# Mutating an antibody Fv against an AraC/XylS-type helix-turn-helix protein

The target is an HTH araC/xylS-type domain-containing protein from Gammaproteobacteria.

Target sequence: MWVTQLANQVSLTERTLQRRFQKATGHNPNQYLQRLRVQNACDCLESTSHSFELIANQVGYEDISACRKAFINIVGLTPREFRKRF

Starting Fv, with heavy (H:) and light (L:) chains each numbered sequentially: VH: EVQLQQSGAELVKPGSSVKISCKTSGDFFNMYHINWVKQSHGKSLEWIGNIFLYKGFTRYNQKFKGKATLTVDKSSSTAYIQLNSLTSEDSAVYYCARGTDGYTSDGNWPFGYWGQGTTLTVSS VL: DIVMTQSPASLSASVGDTVTITCRASEFIDDSLTWYQQKQGGSPQLLVYAASNLADAVPSRFSGSGSGTQFSLKINRLQPEDFGTYYCQHSGISKSAFGGGTKLEIK

Predicted starting complex, target first:
């Protein structure tokens, strides 16, 4: 979604934007965004007592289940387990 | 490009300990697990465990609990394996490996990046 | 613990041949099966993930198939650079198991 929006704003095809982003960062834009959002969720889980529902929305997920799935796939813990340890 | 650079070969005596390092470079994030794998000559690969670079929590293959200790230095993006009470059975090549971006799911964590390996020889 | 059984343990073939290597899981793993190639003196290299997806830069003469408990790696039109050892793996975040390997040698 956001890749298409960004490509339109800079008058590039989505494929061209993905290639340029990969060259600059070593990631495709969607992988980069997902890891950034999960890193921010980890920071929020450590520094606040906010519910995971609130944190998921704050880091840019509309679907809390998608955020939880991405979090588990990257971190290897549930958000509850992460907060309990850290 | 992502690279995992391991420390050099070790020749040690039985009963001693050794610490092998794995430095990651080319990454923006510490949001990755580093896996450790043992390969004895003429034998298959054995998974030892993994460690999450961001916060240092670990998982171990039960076979290696008590033998291996995994640690991390987040500031240098370096993972470590310490092997204790060494015997000739610990002689092997030890690899670190990292997962691949893009396709990680509940049952599928492919290792897309591997270190060059560290040869450990335990000899009297 | 999950056991990965790989066969054959070794295989002799000529350049240009087509070969198939198999891997069986002791329990259902859906498509969570990875193939690696290890050339002599080198580290394992990712070939196939999620049973059938080729890793970047892997030639299309490689193909993976299977799901559940039975998996295959097929190599068409073998090239000199394809000789080495092949490993299957099931890897989750908390568990991993490798097959015993298949050494592919030039006939």
């Amino acid at each position: 979604m956001w890749v298409t929006q960004l490509a339109n704003q800079v008058s590039l095809t989505e494929r061209t934007l993905q290639r340029r982003f990969q060259k600059a960062t070593g990631h495709n834009p969607n992988q980069y965004l997902q890891r950034l959002r999960v890193q921010n969720a980890c920071d929020c889980l450590e520094s606040t007592s906010h519910s995971f529902e609130l944190i998921a929305n704050q880091v840019g997920y509309e679907d809390i289940s998608a955020c939880r799935k991405a979090f588990i796939n990257i971190v290897g813990l549930t958000p509850r387990e992460f907060r309990k340890r850290f | 490009e992502v690279q995992l650079q391991q420390s050099g070969a070790e020749l040690v005596k039985p009963g001693s300990s050794v610490k092998i390092s794995c430095k990651t470079s080319g990454d923006f994030f510490n949001m990755y697990h580093i896996n450790w794998v043992k390969q004895s000559h003429g034998k298959s690969l054995e998974w030892i465990g993994n460690i999450f670079l961001y916060k240092g929590f670990t998982r171990y293959n039960q076979k290696f609990k008590g033998k291996a200790t995994l640690t991390v230095d987040k500031s240098s993006s370096t993972a470590y394996i310490q092997l204790n009470s060494l015997t000739s059975e610990d002689s092997a090549v030890y690899y670190c490996a990292r997962g691949t971006d893009g396709y990680t799911s509940d049952g599928n964590w492919p290792f897309g990046y591997w270190g060059q390996g560290t040869t450990l020889t335990v000899s009297s | 613990d999950i056991v990965m059984t790989q066969s054959p343990a070794s295989l002799s073939a000529s350049v240009g041949d087509t070969v198939t290597i198999t891997c069986r899981a002791s329990e259902f793993i859906d498509d969570s099966l990875t193939w690696y190639q290890q050339k002599q003196g080198g580290s394992p290299q990712l070939l196939v993930y999620a049973a059938s997806n080729l890793a970047d830069a892997v030639p299309s003469r490689f193909s993976g198939s299977g799901s559940g408990t039975q998996f295959s790696l097929k190599i068409n039109r073998l090239q000199p650079e394809d000789f080495g050892t092949y490993y299957c793996q099931h890897s989750g975040i908390s568990k991993s198991a490798f097959g015993g390997g298949t050494k592919l040698e030039i006939k």

All structures and outcomes here come from computation rather than measurement, and real binding may differ.

Design 1. H:T100N and H:D101P alter CDR-H3. H:Thr100 has no steady contact, while H:Asp101 hydrogen-bonds to His27 and packs against it and Gln31 (unprefixed residues are the target's). Seemingly, the variant's predicted affinity is higher than that of the starting Fv. H:Asn100 makes no steady contact either, and H:Pro101 rests against His27 and Arg35. H:Asp106 now reaches Lys69 and H:Trp109 hydrogen-bonds to the Asn73 backbone, though H:Tyr54 leaves Cys42. The pair may reshape the loop favorably, but neither mutation can be credited alone. This design becomes the parent, the best so far, on which further mutations are made.

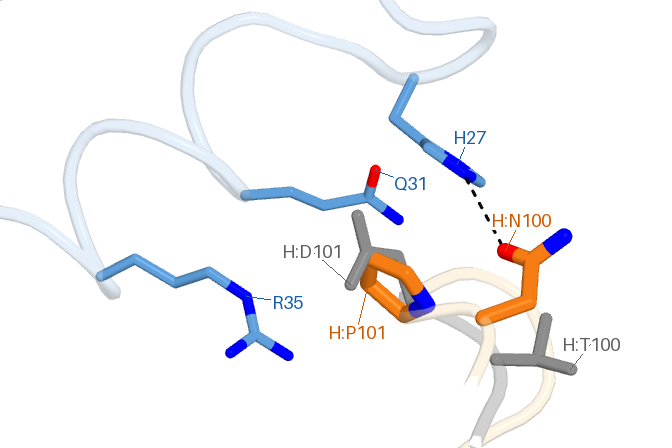
H:D101P and H:T100N near His27, Gln31 and Arg35, with old side chains gray, new ones orange and target residues blue. Only one of the repeated predictions is pictured each time, with dashes for its possible hydrogen bonds; the description keeps to bonds found in a majority of the models.

Design 2. H:G26K replaces a CDR-H1 glycine with no steady contact, and H:F52Y adds a hydroxyl to a CDR-H2 ring that packs on Val75. The change is predicted to hurt binding greatly. H:Lys26 finds no partner, H:Tyr52 still meets Val75, and H:Tyr32 gains contact with His27. These contacts do not explain the loss, and the parent stays.

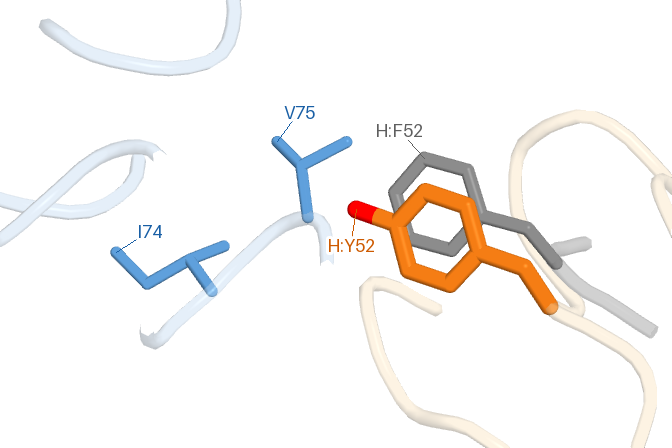
H:F52Y beside Ile74 and Val75.

Design 3. H:D27L replaces a CDR-H1 aspartate with no steady contact, and H:W109Y replaces the CDR-H3 tryptophan bonded to the Asn73 backbone. With both included, the binder is expected to track the parent closely. H:Leu27 packs on Thr25 and Tyr32, and H:Phe28 takes over from H:Phe29 at Arg35 and Leu36, also reaching Gln39. H:Tyr109 hydrogen-bonds to both the backbone and side chain of Asn73. Contacts seem to be traded with little net gain, and the parent is kept.

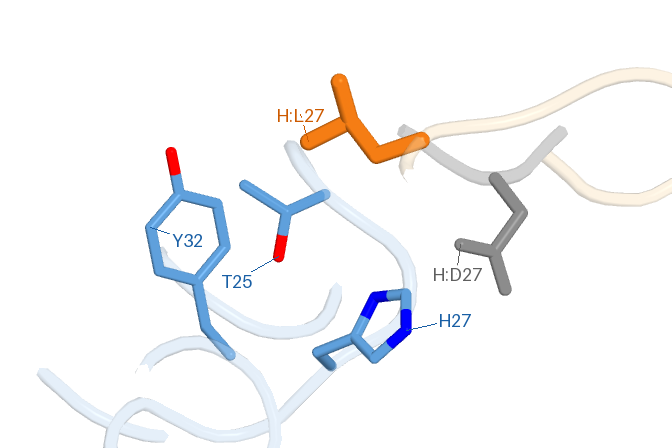
H:D27L among Thr25, His27 and Tyr32.

Design 4. H:F57L shrinks a CDR-H2 residue lying against Val75, Leu77 and Phe86, and H:W109F removes the indole that bonds to Asn73. The variant's modelled affinity is lower than the parent's. H:Leu57 retains only Leu77, H:Phe109 merely packs on Asn73, and L:Ile93 in CDR-L3 touches Gly76. Phenylalanine has no side-chain donor, so the lost hydrogen bond is a plausible cause, though reduced packing at H:57 may contribute. Both mutations are dropped.

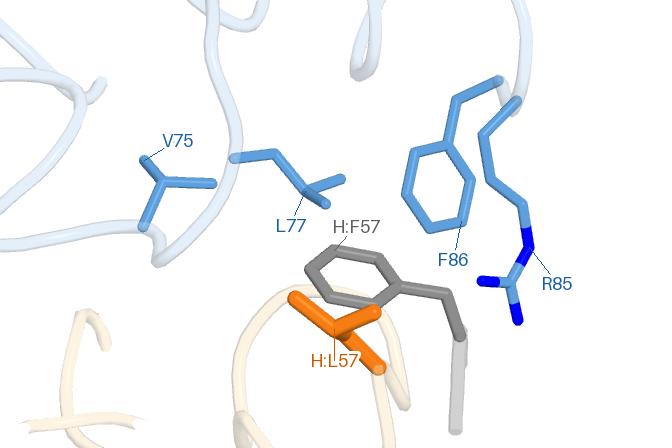
H:F57L with Val75, Leu77, Arg85 and Phe86.

Design 5. H:F28L replaces a CDR-H1 ring that packs on Tyr32. H:Y54V replaces a CDR-H2 tyrosine that packs on Gln39 and hydrogen-bonds to Asp43. The change hurts predicted binding. H:Leu28 keeps Tyr32 and adds packing and a backbone hydrogen bond with Thr25, but H:Val54 has no steady contact. Valine is probably too short and nonpolar to engage the helix bearing Asp43. The parent stands.

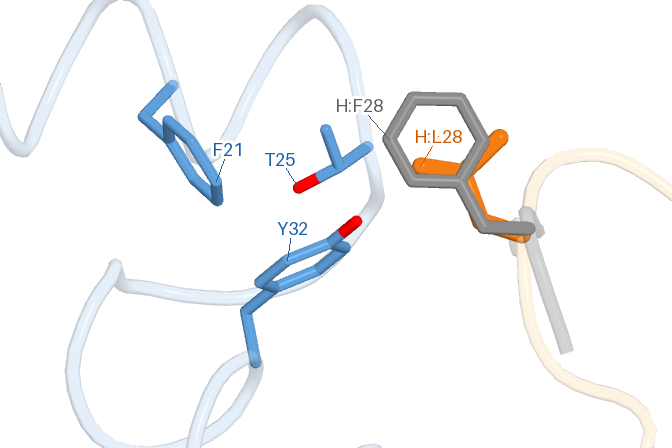
H:F28L near Phe21, Thr25 and Tyr32.

Design 6. H:Y54D changes the same partner of Gln39 and Asp43, while H:G102L adds a side chain where CDR-H3 grazes Gln31. As long as these mutations are included, the binder is expected to underperform the parent. H:Asp54 only brushes Gln39, H:Leu102 gains no real contact, and H:Asp106 leaves Lys69. A short carboxylate likely suits the acidic surface around Asp43 poorly. Neither mutation is kept.

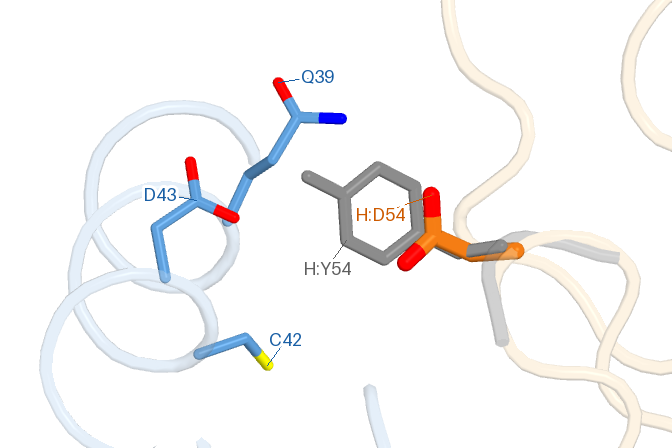
H:Y54D facing Gln39, Cys42 and Asp43.

Design 7. H:N100V and H:G102T flank H:Pro101, where the asparagine has no steady contact and the glycine just reaches Gln31. Seemingly, predicted affinity is far lower than the parent's. Neither new residue holds a contact, although L:Ile93 gains one with Gly76. The contacts offer little explanation, but these β-branched residues may restrict the backbone shapes that CDR-H3 needs. The parent is unchanged.

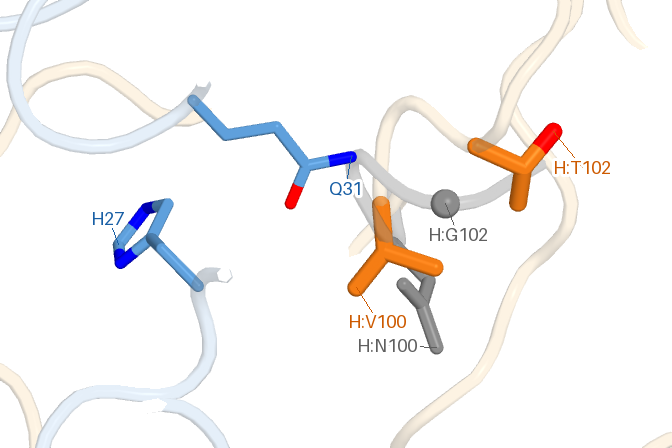
H:G102T and H:N100V near His27 and Gln31.

Design 8. H:L53P and H:K55I lie in CDR-H2. H:Leu53 has no steady contact, while H:Lys55 forms a salt bridge with Glu46 and packs on Phe82 and Phe86. The change is predicted to help binding. H:Pro53 stays off the target, and H:Ile55 gives up the salt bridge but packs on Phe82, Arg85 and Phe86. H:Phe28 also displaces H:Phe29 at Arg35 and Leu36 and reaches Gln39. Isoleucine plausibly suits the aromatic patch at the target's C-terminus, and proline may stiffen the loop, but their effects are not separated. This design is the new parent.

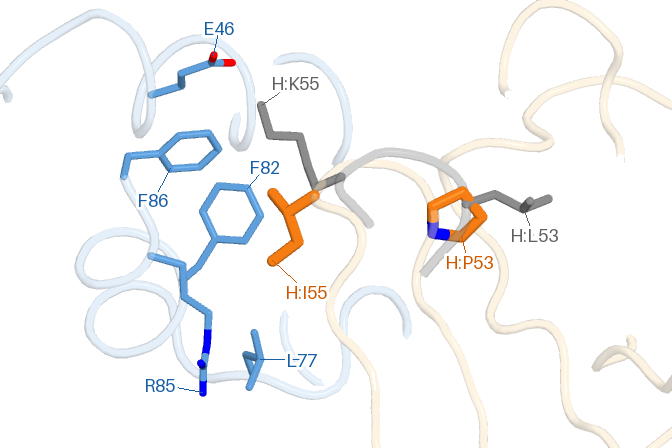
H:K55I and H:L53P with Glu46, Phe82, Arg85 and Phe86.

Design 9. H:I55K and H:P101D restore starting residues in place of the isoleucine on Phe82, Arg85 and Phe86 and the proline now lying on Gln31. With these reversions, the binder is expected to match the parent closely. H:Lys55 pairs with Glu46 again. H:Asp101 keeps Gln31, hydrogen-bonds to His27 and forms a salt bridge with Arg35, while H:Trp109 gains Ile74. Charge pairing may substitute for packing, or the retained H:Pro53 and H:Asn100 may account for much of the earlier gains. The parent keeps its isoleucine and proline.

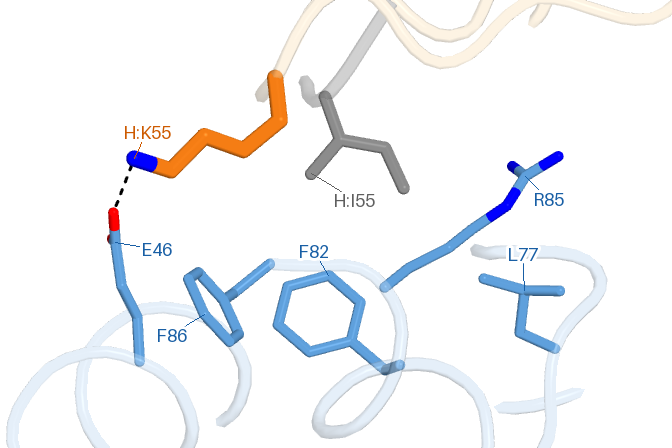
H:I55K with Glu46, Phe82, Arg85 and Phe86.

Design 10. H:F57D puts a charge in place of the ring that now packs on Leu77 and Arg85, and H:S105L enlarges a CDR-H3 residue grazing Asn73. Computed affinity falls far below the parent's. The binder shifts on the target, leaving H:Asp57 in faint contact with Arg85 and H:Leu105 without a partner. The salt bridge from H:Asp106 to Lys69 disappears, as does the packing of H:Trp109 on Asn73. Aspartate is probably a poor neighbor for Leu77, though the leucine may also disturb CDR-H3. The pair is discarded.

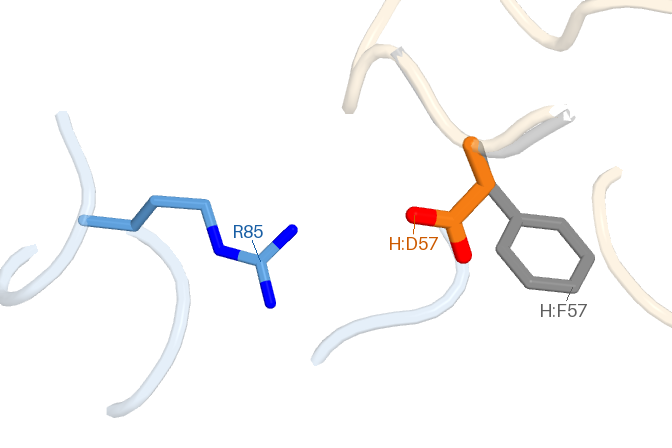
H:F57D near Arg85, with the old binder laid onto the new pose.

Design 11. H:H33V replaces a CDR-H1 histidine that packs on Val75 and hydrogen-bonds to its backbone. H:I55W enlarges the residue on Phe82, Arg85 and Phe86. The change severely hurts modelled binding. H:Val33 only skims Ile74 and Val75, H:Trp55 keeps the phenylalanines but loses Arg85, and H:Tyr54 loses its bond to the Asp43 backbone. Removing the histidine's hydrogen bond is a likely cost, and the bulky indole may disturb its neighbor. The parent stays.

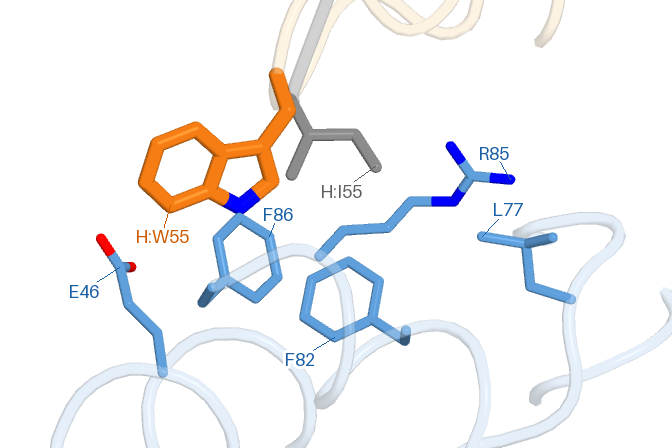
H:I55W against Phe82, Arg85 and Phe86.

Design 12. H:F28H makes polar the ring that packs on Tyr32, Arg35, Leu36 and Gln39. H:Y54F removes the hydroxyl from a tyrosine that now packs on Cys42 and Phe82 and hydrogen-bonds to Asp43 and Glu46. With both present, the binder is predicted to underperform the parent badly. The complex has no reliable modelled arrangement, so new contacts cannot be assigned. Weaker nonpolar packing and the missing hydroxyl are both possible causes. Neither mutation goes forward.

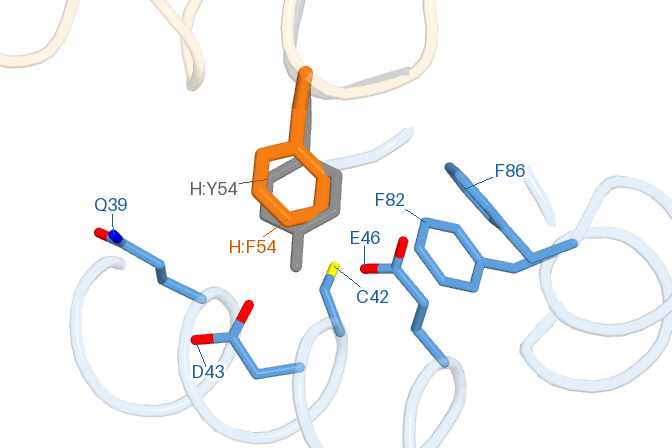
H:Y54F with Cys42, Asp43, Glu46 and Phe82.

Design 13. H:D27K reverses the charge of a residue now resting on Tyr32, and H:Y54L replaces the tyrosine spanning Cys42, Asp43, Glu46 and Phe82. Seemingly, the variant's predicted affinity is much lower than the parent's. H:Lys27 moves to Thr25, H:Met31 loses packing on Arg35, and H:Tyr32 loses packing on His27. H:Leu54 keeps Cys42 and Phe82 but cannot hydrogen-bond to the acids. Packing alone appears insufficient at H:54, although the disturbance of CDR-H1 may share the cost. The parent is retained.

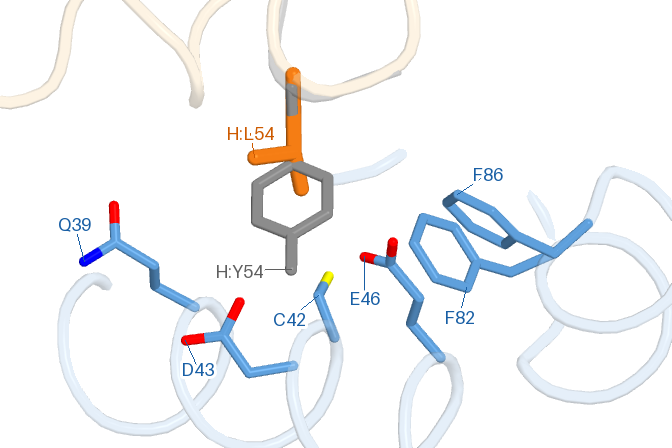
H:Y54L with Cys42, Asp43, Glu46 and Phe82.

Design 14. H:I55R replaces the isoleucine on Phe82, Arg85 and Phe86, and H:P110D replaces a CDR-H3 proline with no steady contact. The change is expected to hurt binding. H:Arg55 pairs with Glu46 and touches Phe86, while H:Asp110 stays off the target. H:Pro101 gains a backbone hydrogen bond to Gln31, but H:Asp106 loses its salt bridge and H:Trp109 its packing on Asn73. Since design 9 tolerates a positive charge at H:55, a change in CDR-H3 shape is the likelier cause. Both mutations are dropped.

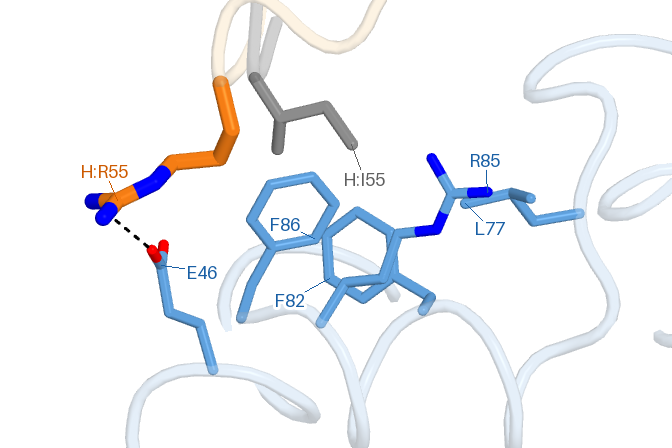
H:I55R with Glu46, Phe82, Arg85 and Phe86.

Design 15. H:Y32T shortens a CDR-H1 tyrosine that packs against and hydrogen-bonds to His27 and Arg35, while H:T104I changes a CDR-H3 residue grazing Asn73. As long as these are included, predicted binding trails the parent's by a wide margin. H:Thr32 scarcely reaches Arg35, and H:Met31 also loses packing there. H:Ile104 does pack on Asn73, but this probably cannot replace the tyrosine's ring and far-reaching hydroxyl. The parent stands.

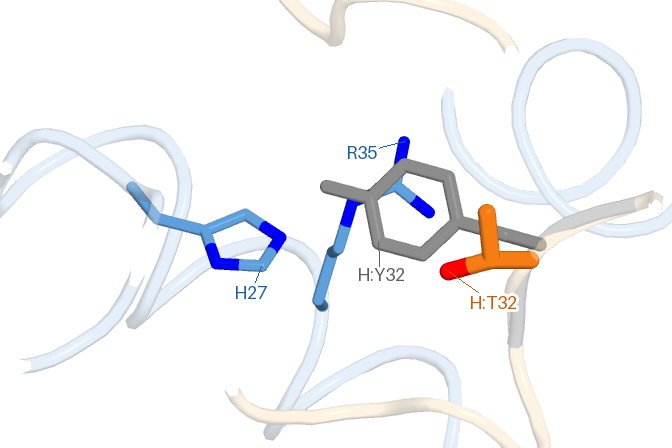
H:Y32T beside His27 and Arg35.

Design 16. H:Y54R replaces the tyrosine contacting Cys42, Asp43, Glu46 and Phe82, and H:W109H replaces the tryptophan packed and hydrogen-bonded to Asn73. The variant's computed affinity is about the same as the parent's. H:Arg54 packs on Cys42 and Phe82 and forms salt bridges with both acids. H:His109 packs on Asn73 and bonds to its side chain, and L:Ile93 meets Gly76. Each replacement appears to preserve the old combination of packing and polar bonding. With no clear gain, the parent is kept.

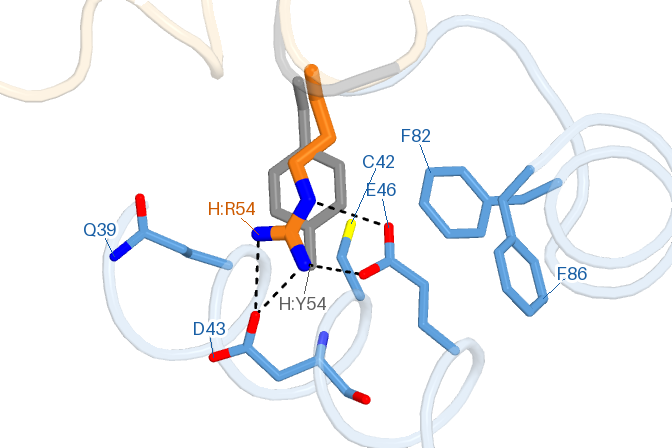
H:Y54R with Cys42, Asp43, Glu46 and Phe82.

Design 17. H:F57L changes the ring on Leu77 and Arg85, and H:G102N changes the glycine grazing Gln31. The change is neutral for predicted binding. H:Leu57 keeps both partners, and H:Asn102 hydrogen-bonds to Gln31. Leucine seems to supply enough nonpolar surface here. This points toward H:W109F as the cost in design 4, although the parents differ and the new bond could mask a loss. The parent stays.

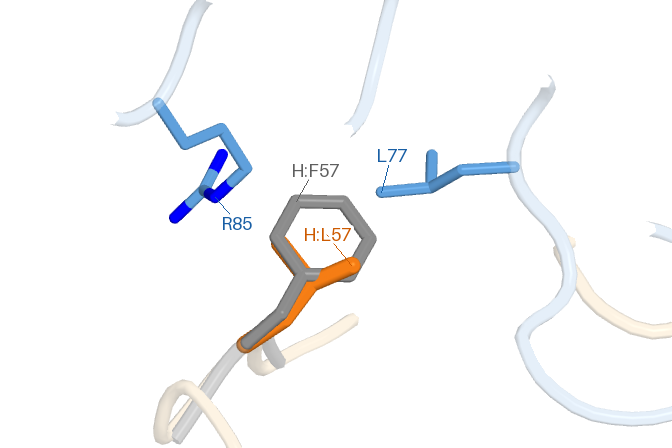
H:F57L against Leu77 and Arg85.

Design 18. H:G102Q and L:I93H change residues that only brush Gln31 and Gly76, respectively. With both included, the binder is expected to track the parent closely. H:Gln102 remains at the margin, while L:His93 packs on Gly76 and hydrogen-bonds to the Asn73 backbone. A bond at the interface edge may do little more than replace one to water. Neither mutation is carried forward.

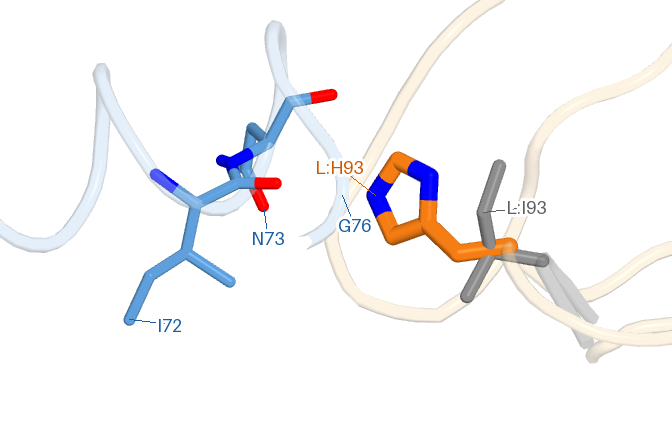
L:I93H near Ile72, Asn73 and Gly76.

The best overall is design 8, carrying H:L53P, H:K55I, H:T100N and H:D101P. Its predicted binding is far better than that of the starting Fv, and its interface is modelled with confidence.

Final sequence: VH: EVQLQQSGAELVKPGSSVKISCKTSGDFFNMYHINWVKQSHGKSLEWIGNIFPYIGFTRYNQKFKGKATLTVDKSSSTAYIQLNSLTSEDSAVYYCARGNPGYTSDGNWPFGYWGQGTTLTVSS VL: DIVMTQSPASLSASVGDTVTITCRASEFIDDSLTWYQQKQGGSPQLLVYAASNLADAVPSRFSGSGSGTQFSLKINRLQPEDFGTYYCQHSGISKSAFGGGTKLEIK

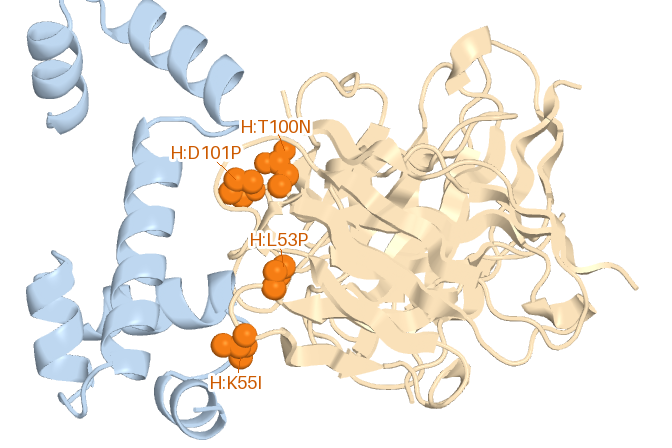
The final complex, with the target pale blue, the binder pale orange and side chains that differ from the start as orange spheres.

Because mutations come in pairs, preferences at single positions remain inferences. The predictions favor a heavy chain that combines nonpolar packing with well-placed hydrogen bonds. In CDR-H1, H:Phe28 and H:Met31 cover the helix from Tyr32 to Gln39, H:Tyr32 holds His27 and Arg35, and H:His33 bonds to the Val75 backbone. In CDR-H2, H:Phe52 packs on Val75 and H:Arg59 bonds to the Gly76 backbone. H:54 needs a long side chain, tyrosine or arginine, that can both pack on Cys42 and Phe82 and donate hydrogen bonds to Asp43 and Glu46. H:55 accepts isoleucine against the C-terminal phenylalanines or lysine toward Glu46, and H:57 favors phenylalanine or leucine against Leu77. In CDR-H3, the predictions favor proline or aspartate at H:101, H:Asp106 paired with Lys69, and a ring at H:109 that can donate a hydrogen bond to Asn73.

They disfavor short, acidic or purely nonpolar residues at H:54, aspartate at H:57, and shortening H:Tyr32 or H:His33. Loop positions with little target contact also call for care, since keeping H:Pro53, H:Asn100 and H:Pro110 may preserve the shapes that present the binding residues.